# Side-chain replacements in an antibody Fv against a helix-turn-helix regulator

The surface this Fv covers is a mostly helical patch on a helix-turn-helix transcriptional regulator from Alphaproteobacteria. Alanines and larger hydrophobic residues make up much of it, with acidic and basic side chains among them.

Target: MPKVADTSEHERDLGKLGDAIRARRQALKVSQEALADAAGINRTHMGEVERGKRNISFMSIVKIATAMDAKASDIIAEAGL

Starting Fv: VH: QVQLQESGPGLVKPSETLSLTCTVSGFSVSDSPVHWVRQAPGKGLEWLGVIFIPGEAKYNTPFTSRLTISVDTSKNQFSLKLSSVTAADTAVYYCARRGLFSLDHWGQGTLVTVSS VL: EIVLTQSPDFQSVTPKEKVTITCRASQSVEHLLHWYQQKPDQSPKLLIKHASTLESGIPSRFSGSGSGTDFTLTINSLEAEDAATYYCQQGHIRPYTFGQGTKLEIK

Folding the sequences together gives this model.
Amino acid sequence: MPKVADTSEHERDLGKLGDAIRARRQALKVSQEALADAAGINRTHMGEVERGKRNISFMSIVKIATAMDAKASDIIAEAGL
Amino acid sequence: QVQLQESGPGLVKPSETLSLTCTVSGFSVSDSPVHWVRQAPGKGLEWLGVIFIPGEAKYNTPFTSRLTISVDTSKNQFSLKLSSVTAADTAVYYCARRGLFSLDHWGQGTLVTVSS
Amino acid sequence: EIVLTQSPDFQSVTPKEKVTITCRASQSVEHLLHWYQQKPDQSPKLLIKHASTLESGIPSRFSGSGSGTDFTLTINSLEAEDAATYYCQQGHIRPYTFGQGTKLEIK
């Protein structure tokens, strides 16, 4: 199984997810630190998530979405996934 | 329409466990975090903790050893347990829904008196 | 922990006057500062969220301003029903602390 092709697709998808999260956070005018705290996730991880540099778990997506008064499904759709 | 309703015994003996239920309607416990806040008679508001989806709770520091907040998604209910109570725990206890970083809906509150 | 200090603790006011209540945070809460009204024997009610956004159903005589560490709640023409205790609360960083409260009474 070629990891190079899978890695490129995963990096693209994580980038799209990160962009959708960042867009909603910026519309709310809250910092990455405030969002991470409200979501109950590590503050360092929040920056990595938004840049698409962390393979975020489904539970973390749910936590982040809930902190922004949104459903995980809405954020995933906004990401084009 | 969003509603929250606290319930539980109004009187608890010292050293026992205070146990409350928050029944919600108009939203799913899976959709919004719920906070617990208390107010001693004649005093200000004190934040106790929050429960996140899928049921992870975070507590205000003085309460980390005594407080448990939980959720039962099948009953659309939240619960609070505070162990080893003293007279200082006498208060009105509120549950409140978090919207966008604020507490936009509150229950009517339930008074718990800790007395022999 | 972020400490919120309100001023004044208590104010006796005449109807139709402008009332200003301040809330100072010990460190920046950005715009995540909220105001609640609590009338005797009632639960708190959200008035203003995110420093300046009026909650639906709240009269327009209420307004809020500020960011960072210094915030103000203003009641532009006080009504008798505005006699209550007002609390600020920060939603920036846990624990989500409240100010000590400001009690307004009507003269």
């Amino acid at each position: 199984m070629p990891k190079v092709a899978d890695t490129s697709e995963h990096e693209r998808d994580l980038g799209k997810l990160g962009d959708a999260i960042r867009a909603r956070r910026q519309a709310l005018k809250v910092s990455q630190e405030a969002l991470a705290d409200a979501a109950g996730i590590n503050r360092t991880h929040m920056g990595e998530v938004e840049r698409g540099k962390r393979n975020i778990s489904f539970m973390s997506i749910v936590k982040i979405a809930t902190a922004m008064d949104a459903k995980a499904s809405d954020i995933i759709a906004e990401a084009g996934l | 329409q969003v509603q929250l309703q606290e319930s539980g015994p109004g009187l608890v003996k010292p050293s026992e466990t205070l146990s409350l239920t928050c029944t919600v309607s108009g939203f799913s416990v899976s959709d919004s975090p719920v906070h617990w806040v208390r107010q001693a008679p004649g005093k200000g508001l004190e934040w106790l903790g929050v429960i996140f989806i899928p049921g992870e709770a975070k507590y205000n520091t003085p309460f980390t050893s005594r407080l448990t907040i939980s959720v039962d998604t099948s009953k659309n209910q939240f619960s609070l347990k505070l162990s080893s109570v003293t007279a200082a725990d006498t208060a009105v206890y509120y549950c409140a829904r978090r919207g966008l970083f604020s507490l936009d809906h509150w229950g009517q509150g339930t008074l718990v008196t800790v007395s022999s | 922990e972020i400490v919120l200090t309100q001023s004044p603790d208590f104010q006796s006011v005449t109807p139709k006057e402008k009332v200003t209540i301040t809330c100072r945070a010990s460190q920046s809460v950005e715009h995540l500062l909220h105001w609640y009204q609590q009338k005797p024997d009632q639960s708190p009610k959200l008035l203003i969220k995110h420093a300046s956004t009026l909650e639906s159903g709240i009269p327009s005589r209420f307004s809020g301003s500020g960011s960072g560490t210094d915030f103000t709640l203003t009641i532009n023409s006080l009504e008798a029903e505005d006699a209550a205790t007002y609390y600020c609360q920060q939603g920036h960083i846990r624990p989500y602390t409240f100010g000590q409260g400001t009690k307004l009474e009507i003269k």

Numbering runs sequentially along each chain, with no antibody scheme applied. Binder residues are marked VH or VL, and unmarked residues belong to the target.

At the start, the VL loops cover V30, S31 and the helix face carrying E33, A34 and D37. CDR-H3 reaches L28, V30, L35, A38, M68 and D69, while CDR-H2 lies over A38 to G40 and another helical stretch bearing M59, K63 and T66.

Each step is compared with the parent sequence, meaning the best design so far. All structures and effects on binding are computed, and none has been tested experimentally.

## 1. VH positions 32 and 99

Combining S to K at VH position 32 with G to E at VH position 99 is worth a look, because it greatly improves predicted binding. In CDR-H1, VH S32 only grazes T66, whereas the longer, positive VH K32 forms a salt bridge with D69. In CDR-H3, VH G99 has no lasting contact, and VH E99 rests against D69 despite their matching charges.

The salt bridge is the tempting explanation, but the replacements arrive together, so neither can take the credit. Both enter the parent sequence.

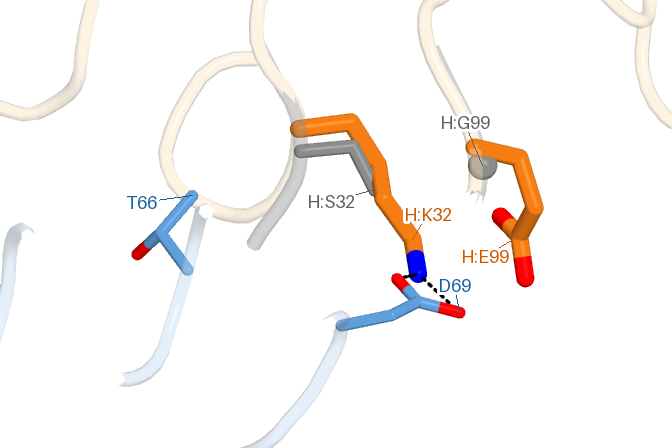
VH S32 to K and VH G99 to E near T66 and D69, with old side chains gray, new ones orange and target residues blue. Here and below, any dashes link polar atoms that lie close in one sampled model; a bond that most other predictions lack is treated as absent in the text.

## 2. VH position 56

The model says E to K at VH position 56 severely weakens the interface. VH E56, in CDR-H2, forms a salt bridge with K63, while the lysine finds no stable partner. Reversing the charge probably turns attraction into repulsion. A new backbone hydrogen bond from VH L100 to D69 does not make up the loss, and the glutamate stays.

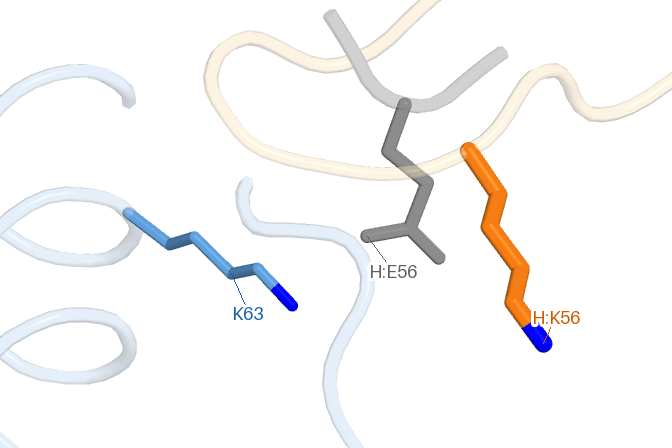
VH E56 to K, shown with K63.

## 3. VH positions 53 and 100

What I to L at VH position 53 and L to V at VH position 100 produce together is weaker predicted binding. VH L53 settles against K63, where the isoleucine only brushes K63 and T66. Meanwhile, the shorter VH V100 keeps the leucine's contact with D69 but no longer reaches L28 or M68.

Lost hydrophobic packing is a plausible cost, though either replacement could be responsible. Neither is kept.

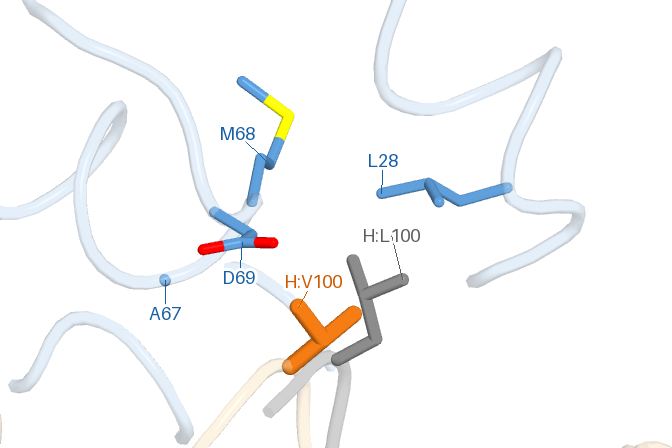
VH L100 to V, shown with L28, A67, M68 and D69.

## 4. VL position 32

A change is made in CDR-L1: L to F at VL position 32. The predicted outcome is a steep decline in binding. VL L32 sits against V30, and with phenylalanine the model cannot place the binder reliably. The rigid ring may be too bulky, but there are no trustworthy new contacts to confirm that. The leucine stays.

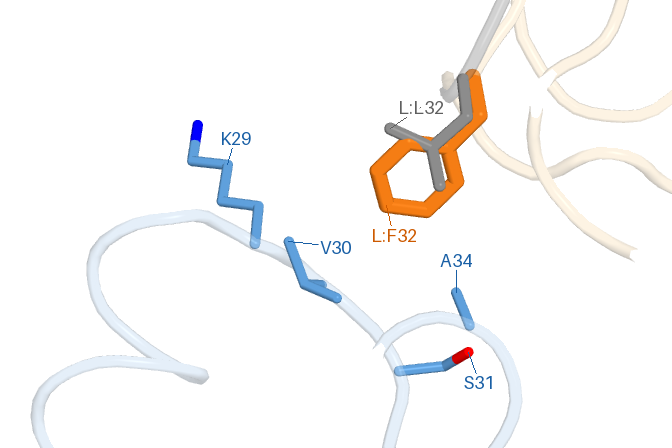
VL L32 to F, shown with K29, V30, S31 and A34.

## 5. VH position 98

Modeling suggests that, with R to L at VH position 98, the binder loses affinity. VH R98, in CDR-H3, lies against A38 and hydrogen bonds to its backbone. Leucine preserves the packing, but its side chain cannot donate a hydrogen bond.

Elsewhere, VL Y96 loses its hydrogen bond to D37, and VL I93 shifts from D37 to R43. The arginine may therefore help seat both chains on this helix, and it is retained.

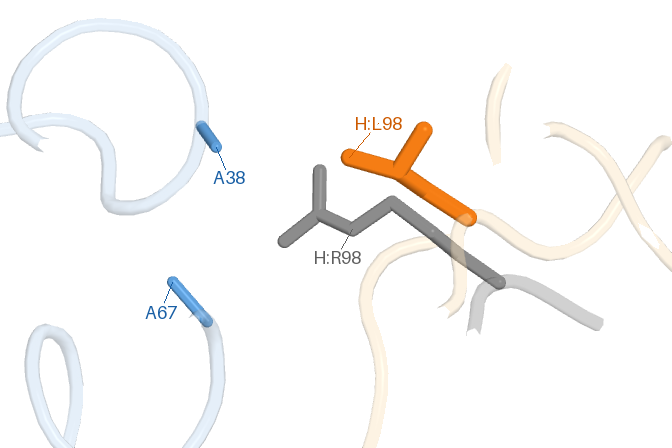
VH R98 to L, shown with A38 and A67.

## 6. VL position 32

L to V at VL position 32 deserves a look, because it sharply impairs predicted binding. The parent's leucine contacts V30, whereas the valine variant has no dependable bound arrangement. Since a smaller side chain fares badly too, bulk alone cannot explain this position. Leucine's particular reach and shape probably matter, and the parent sequence stands.

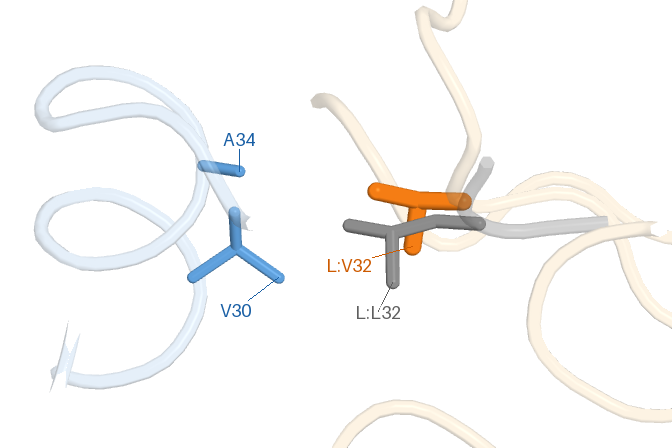
VL L32 to V, shown with V30 and A34.

## 7. VH position 100

The model says L to K at VH position 100 leaves the interface about as strong as before. The leucine's packing against L28, M68 and D69 gives way to a backbone hydrogen bond from VH K100 to D69.

That bond, perhaps helped by a positive charge near the aspartate, may offset the lost packing in a way the valine of step 3 does not. With no clear gain, the leucine remains.

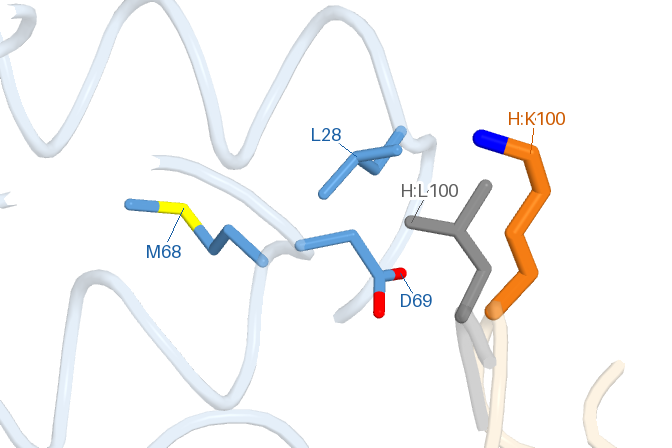
VH L100 to K, shown with L28, M68 and D69.

## 8. VL positions 32 and 93

What L to Y at VL position 32 and I to F at VL position 93 produce is much weaker computed binding. In the parent sequence, VL L32 meets V30, and VL I93 in CDR-L3 lies along E33 and D37. With both aromatics present, the binder's placement is too uncertain to read contacts from.

Steps 4 and 6 make loss of the leucine a reasonable suspect, but VL F93 is never tested alone. Both replacements are dropped.

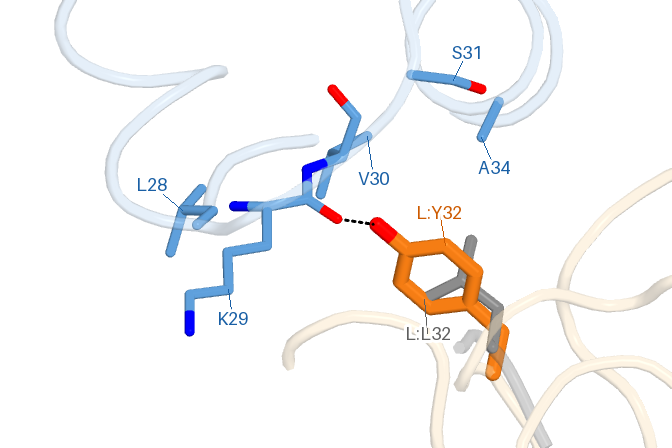
VL L32 to Y, shown with L28, K29, V30, S31 and A34.

## 9. VH position 101

CDR-H3 receives a replacement: F to Y at VH position 101. The outcome is a large decline in modeled binding. VH F101 nestles against V30, L35 and A38, all nonpolar, while the tyrosine variant yields no reliable complex.

Tyrosine adds only a hydroxyl, but burying one costs both room and contact with water. Either penalty could apply here, and the phenylalanine stays.

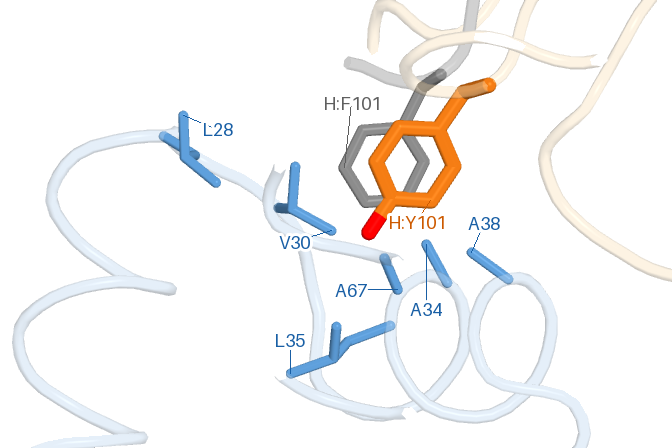
VH F101 to Y, shown with L28, V30, A34, L35, A38 and A67.

## 10. VH position 54

Modeling suggests that, with P to D at VH position 54, the binder gains a great deal of affinity. VH P54 touches only M59. The aspartate keeps that contact, leans against K63 and forms a salt bridge with it, while neighboring VH I53 picks up V62.

K63 now has acidic partners in both VH D54 and VH E56, which likely explains much of the gain. Removing the proline may also let CDR-H2 settle closer. The replacement joins the parent sequence.

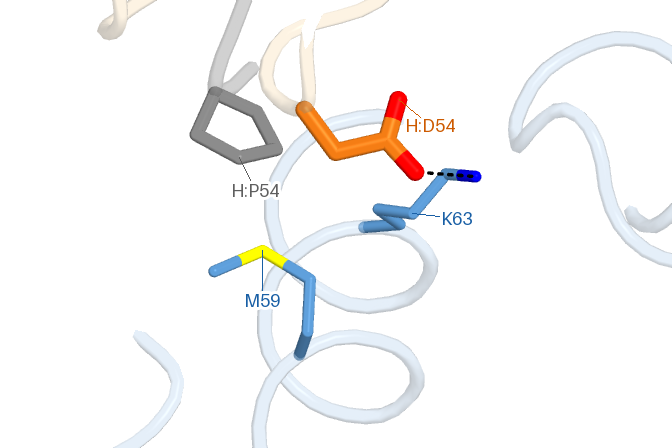
VH P54 to D, shown with M59 and K63.

## 11. VH position 98

R to E at VH position 98 merits attention, because it badly impairs predicted binding. Glutamate loses the arginine's hydrogen bond to the A38 backbone and hardly reaches that residue. Also gone are the hydrogen bonds from VL E30 to S31 and VL Y96 to D37, along with the packing of VL I93 against D37.

Like leucine, glutamate lacks a side-chain donor. Its poorer packing and negative charge near an acidic helix may explain the larger penalty. The arginine stays.

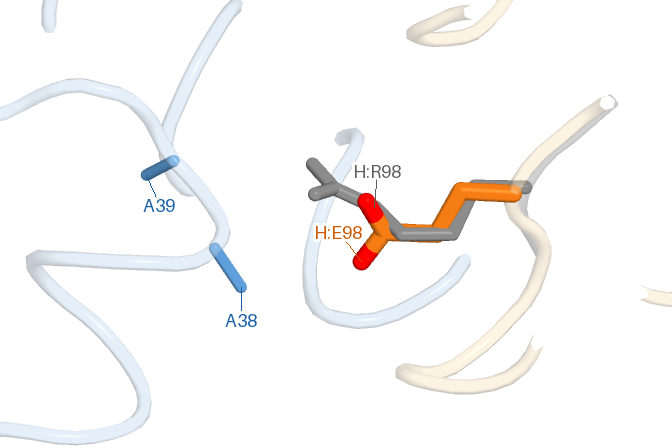
VH R98 to E, shown with A38 and A39.

## 12. VL position 30

The model says E to D at VL position 30 leaves binding essentially intact. VL E30 hydrogen bonds to S31, whereas aspartate, one methylene shorter, only skims it. The bond appears to contribute little, possibly because water competes for it. The parent sequence keeps its glutamate.

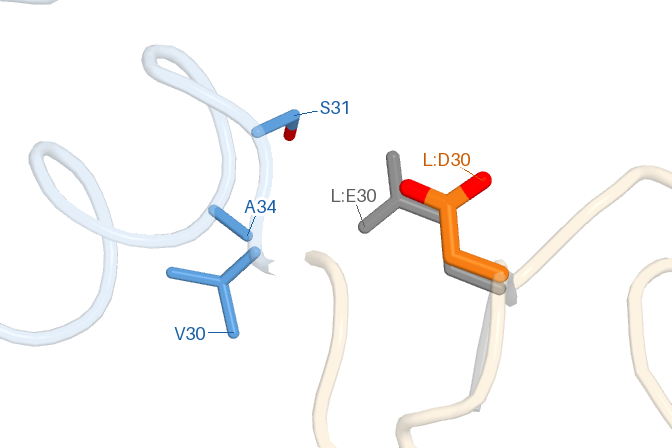
VL E30 to D, shown with V30, S31 and A34.

## 13. VH position 52

What F to E at VH position 52 produces is far weaker predicted binding. The VH F52 ring covers A39 and G40, but glutamate makes only glancing contact with A38. The salt bridge from VH E56 to K63 and the hydrogen bond from VL Y96 to D37 also disappear.

Alanine and glycine leave backbone accessible, which probably suits a broad ring much better than a carboxylate that needs hydration. The replacement is discarded.

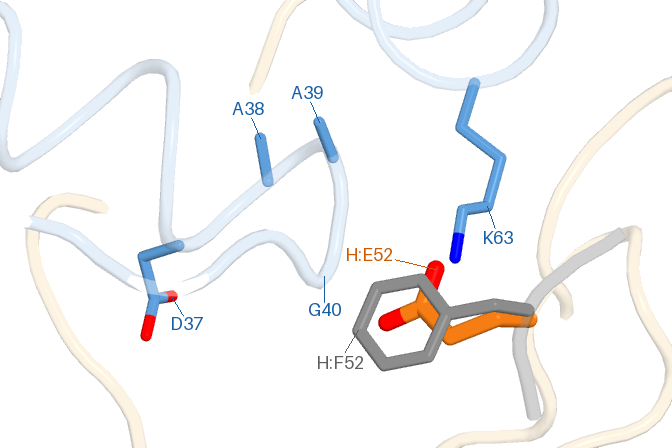
VH F52 to E, shown with D37, A38, A39, G40 and K63.

## 14. VH position 32

A change is made in CDR-H1: K to Q at VH position 32. The computed outcome is no appreciable change in binding. Glutamine gives up the salt bridge with D69 and only lightly touches T66 and D69.

The bridge thus looks dispensable in this background. The gain in step 1 may owe more to VH E99, or to having a longer side chain than serine, but the contacts do not settle it. VH K32 is retained.

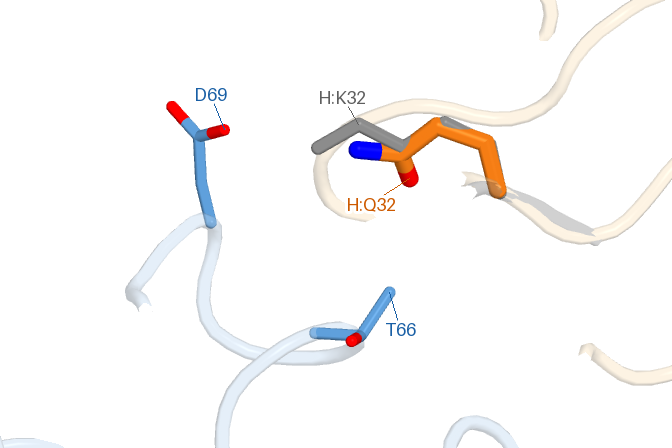
VH K32 to Q, shown with T66 and D69.

## 15. VL position 93

Modeling suggests that, with I to S at VL position 93, the binder gains affinity. Isoleucine presses against E33 and D37, while serine just brushes those residues and R43. Around it, VL E30 gains packing against S31, as does VL H92 against A34. VL Y96 moves its hydrogen bond to the backbone of D37, and VL R94 loses its salt bridge with that residue.

A small polar side chain may suit this charged patch better and allow its neighbors to approach. VL S93 is carried forward.

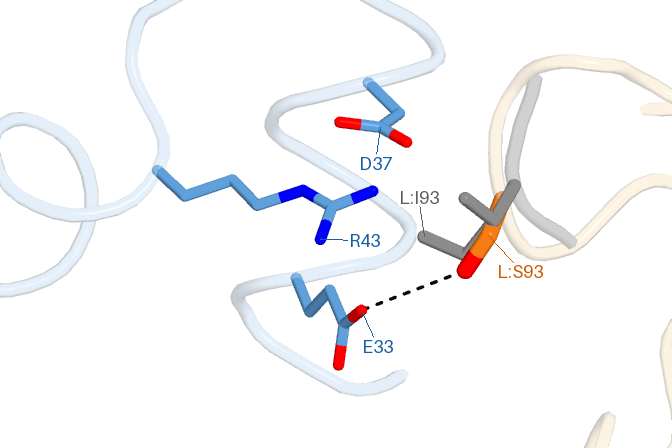
VL I93 to S, shown with E33, D37 and R43.

## 16. VL position 92

H to F at VL position 92 is worth examining, because it impairs modeled binding. Both rings rest on A34, so the contacts do not explain the difference. The smaller, more polar histidine may be easier to accommodate near S31 and E33. It stays in the parent sequence.

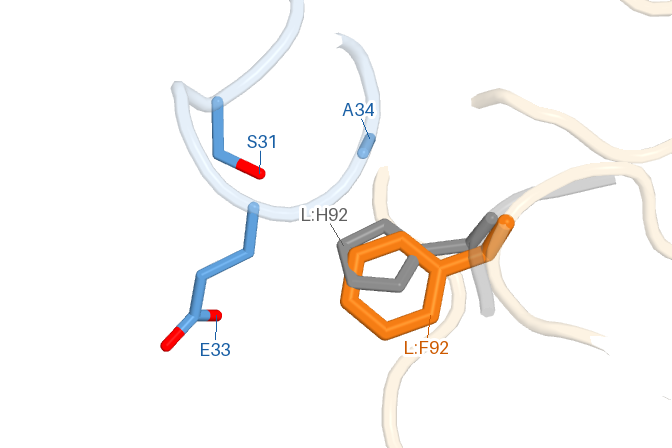
VL H92 to F, shown with S31, E33 and A34.

## 17. VL position 31

The model says H to N at VL position 31 leaves interface strength about the same. VL H31 has no persistent target contact, and asparagine only grazes L28, K29 and V30. This CDR-L1 position seems peripheral, and the replacement is not adopted.

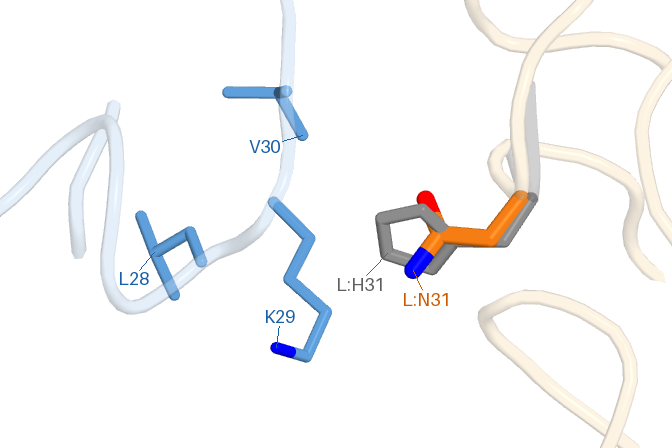
VL H31 to N, shown with L28, K29 and V30.

## The resulting design and what the target favors

The best design of the series carries S to K at VH position 32, P to D at VH position 54, G to E at VH position 99 and I to S at VL position 93. It is predicted to bind far better than the start, and its interface is modeled with confidence.

Final Fv: VH: QVQLQESGPGLVKPSETLSLTCTVSGFSVSDKPVHWVRQAPGKGLEWLGVIFIDGEAKYNTPFTSRLTISVDTSKNQFSLKLSSVTAADTAVYYCARRELFSLDHWGQGTLVTVSS VL: EIVLTQSPDFQSVTPKEKVTITCRASQSVEHLLHWYQQKPDQSPKLLIKHASTLESGIPSRFSGSGSGTDFTLTINSLEAEDAATYYCQQGHSRPYTFGQGTKLEIK

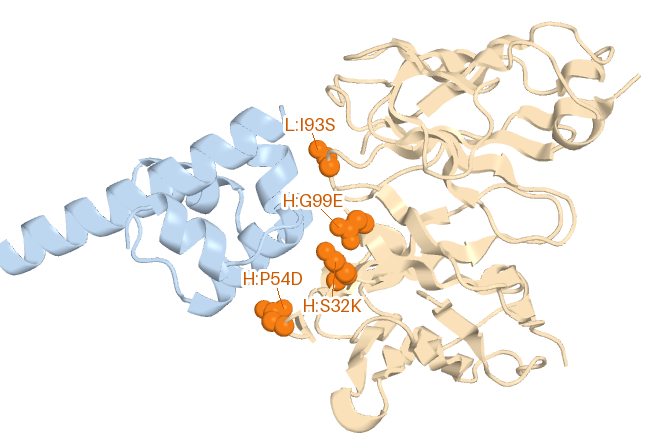
The whole final complex, with the target pale blue, the binder pale orange and side chains that differ from the start as orange spheres.

The predictions favor closely fitted nonpolar side chains over the target's hydrophobic surface: VH F101 against V30, L35 and A38, VL L32 against V30, and VH F52 over A39 and G40. Among polar contacts, they favor acidic residues at VH positions 54 and 56 facing K63, and arginine at VH position 98 bonding to the A38 backbone. In CDR-L3, they prefer VL H92 on A34 and the small, polar VL S93, with VL R94 and VL Y96 hydrogen bonding to D37.

VH K32 and VH E99 are favored as a pair, although glutamine can stand in for the lysine. VH K100, VL D30 and VL N31 are each tolerated without predicted benefit.

The models argue against a positive charge at VH position 56, a carboxylate at VH position 52, leucine or glutamate at VH position 98, and phenylalanine at VL position 92. Around V30, even conservative replacements look costly, so avoid resizing VL L32 or adding a hydroxyl to VH F101.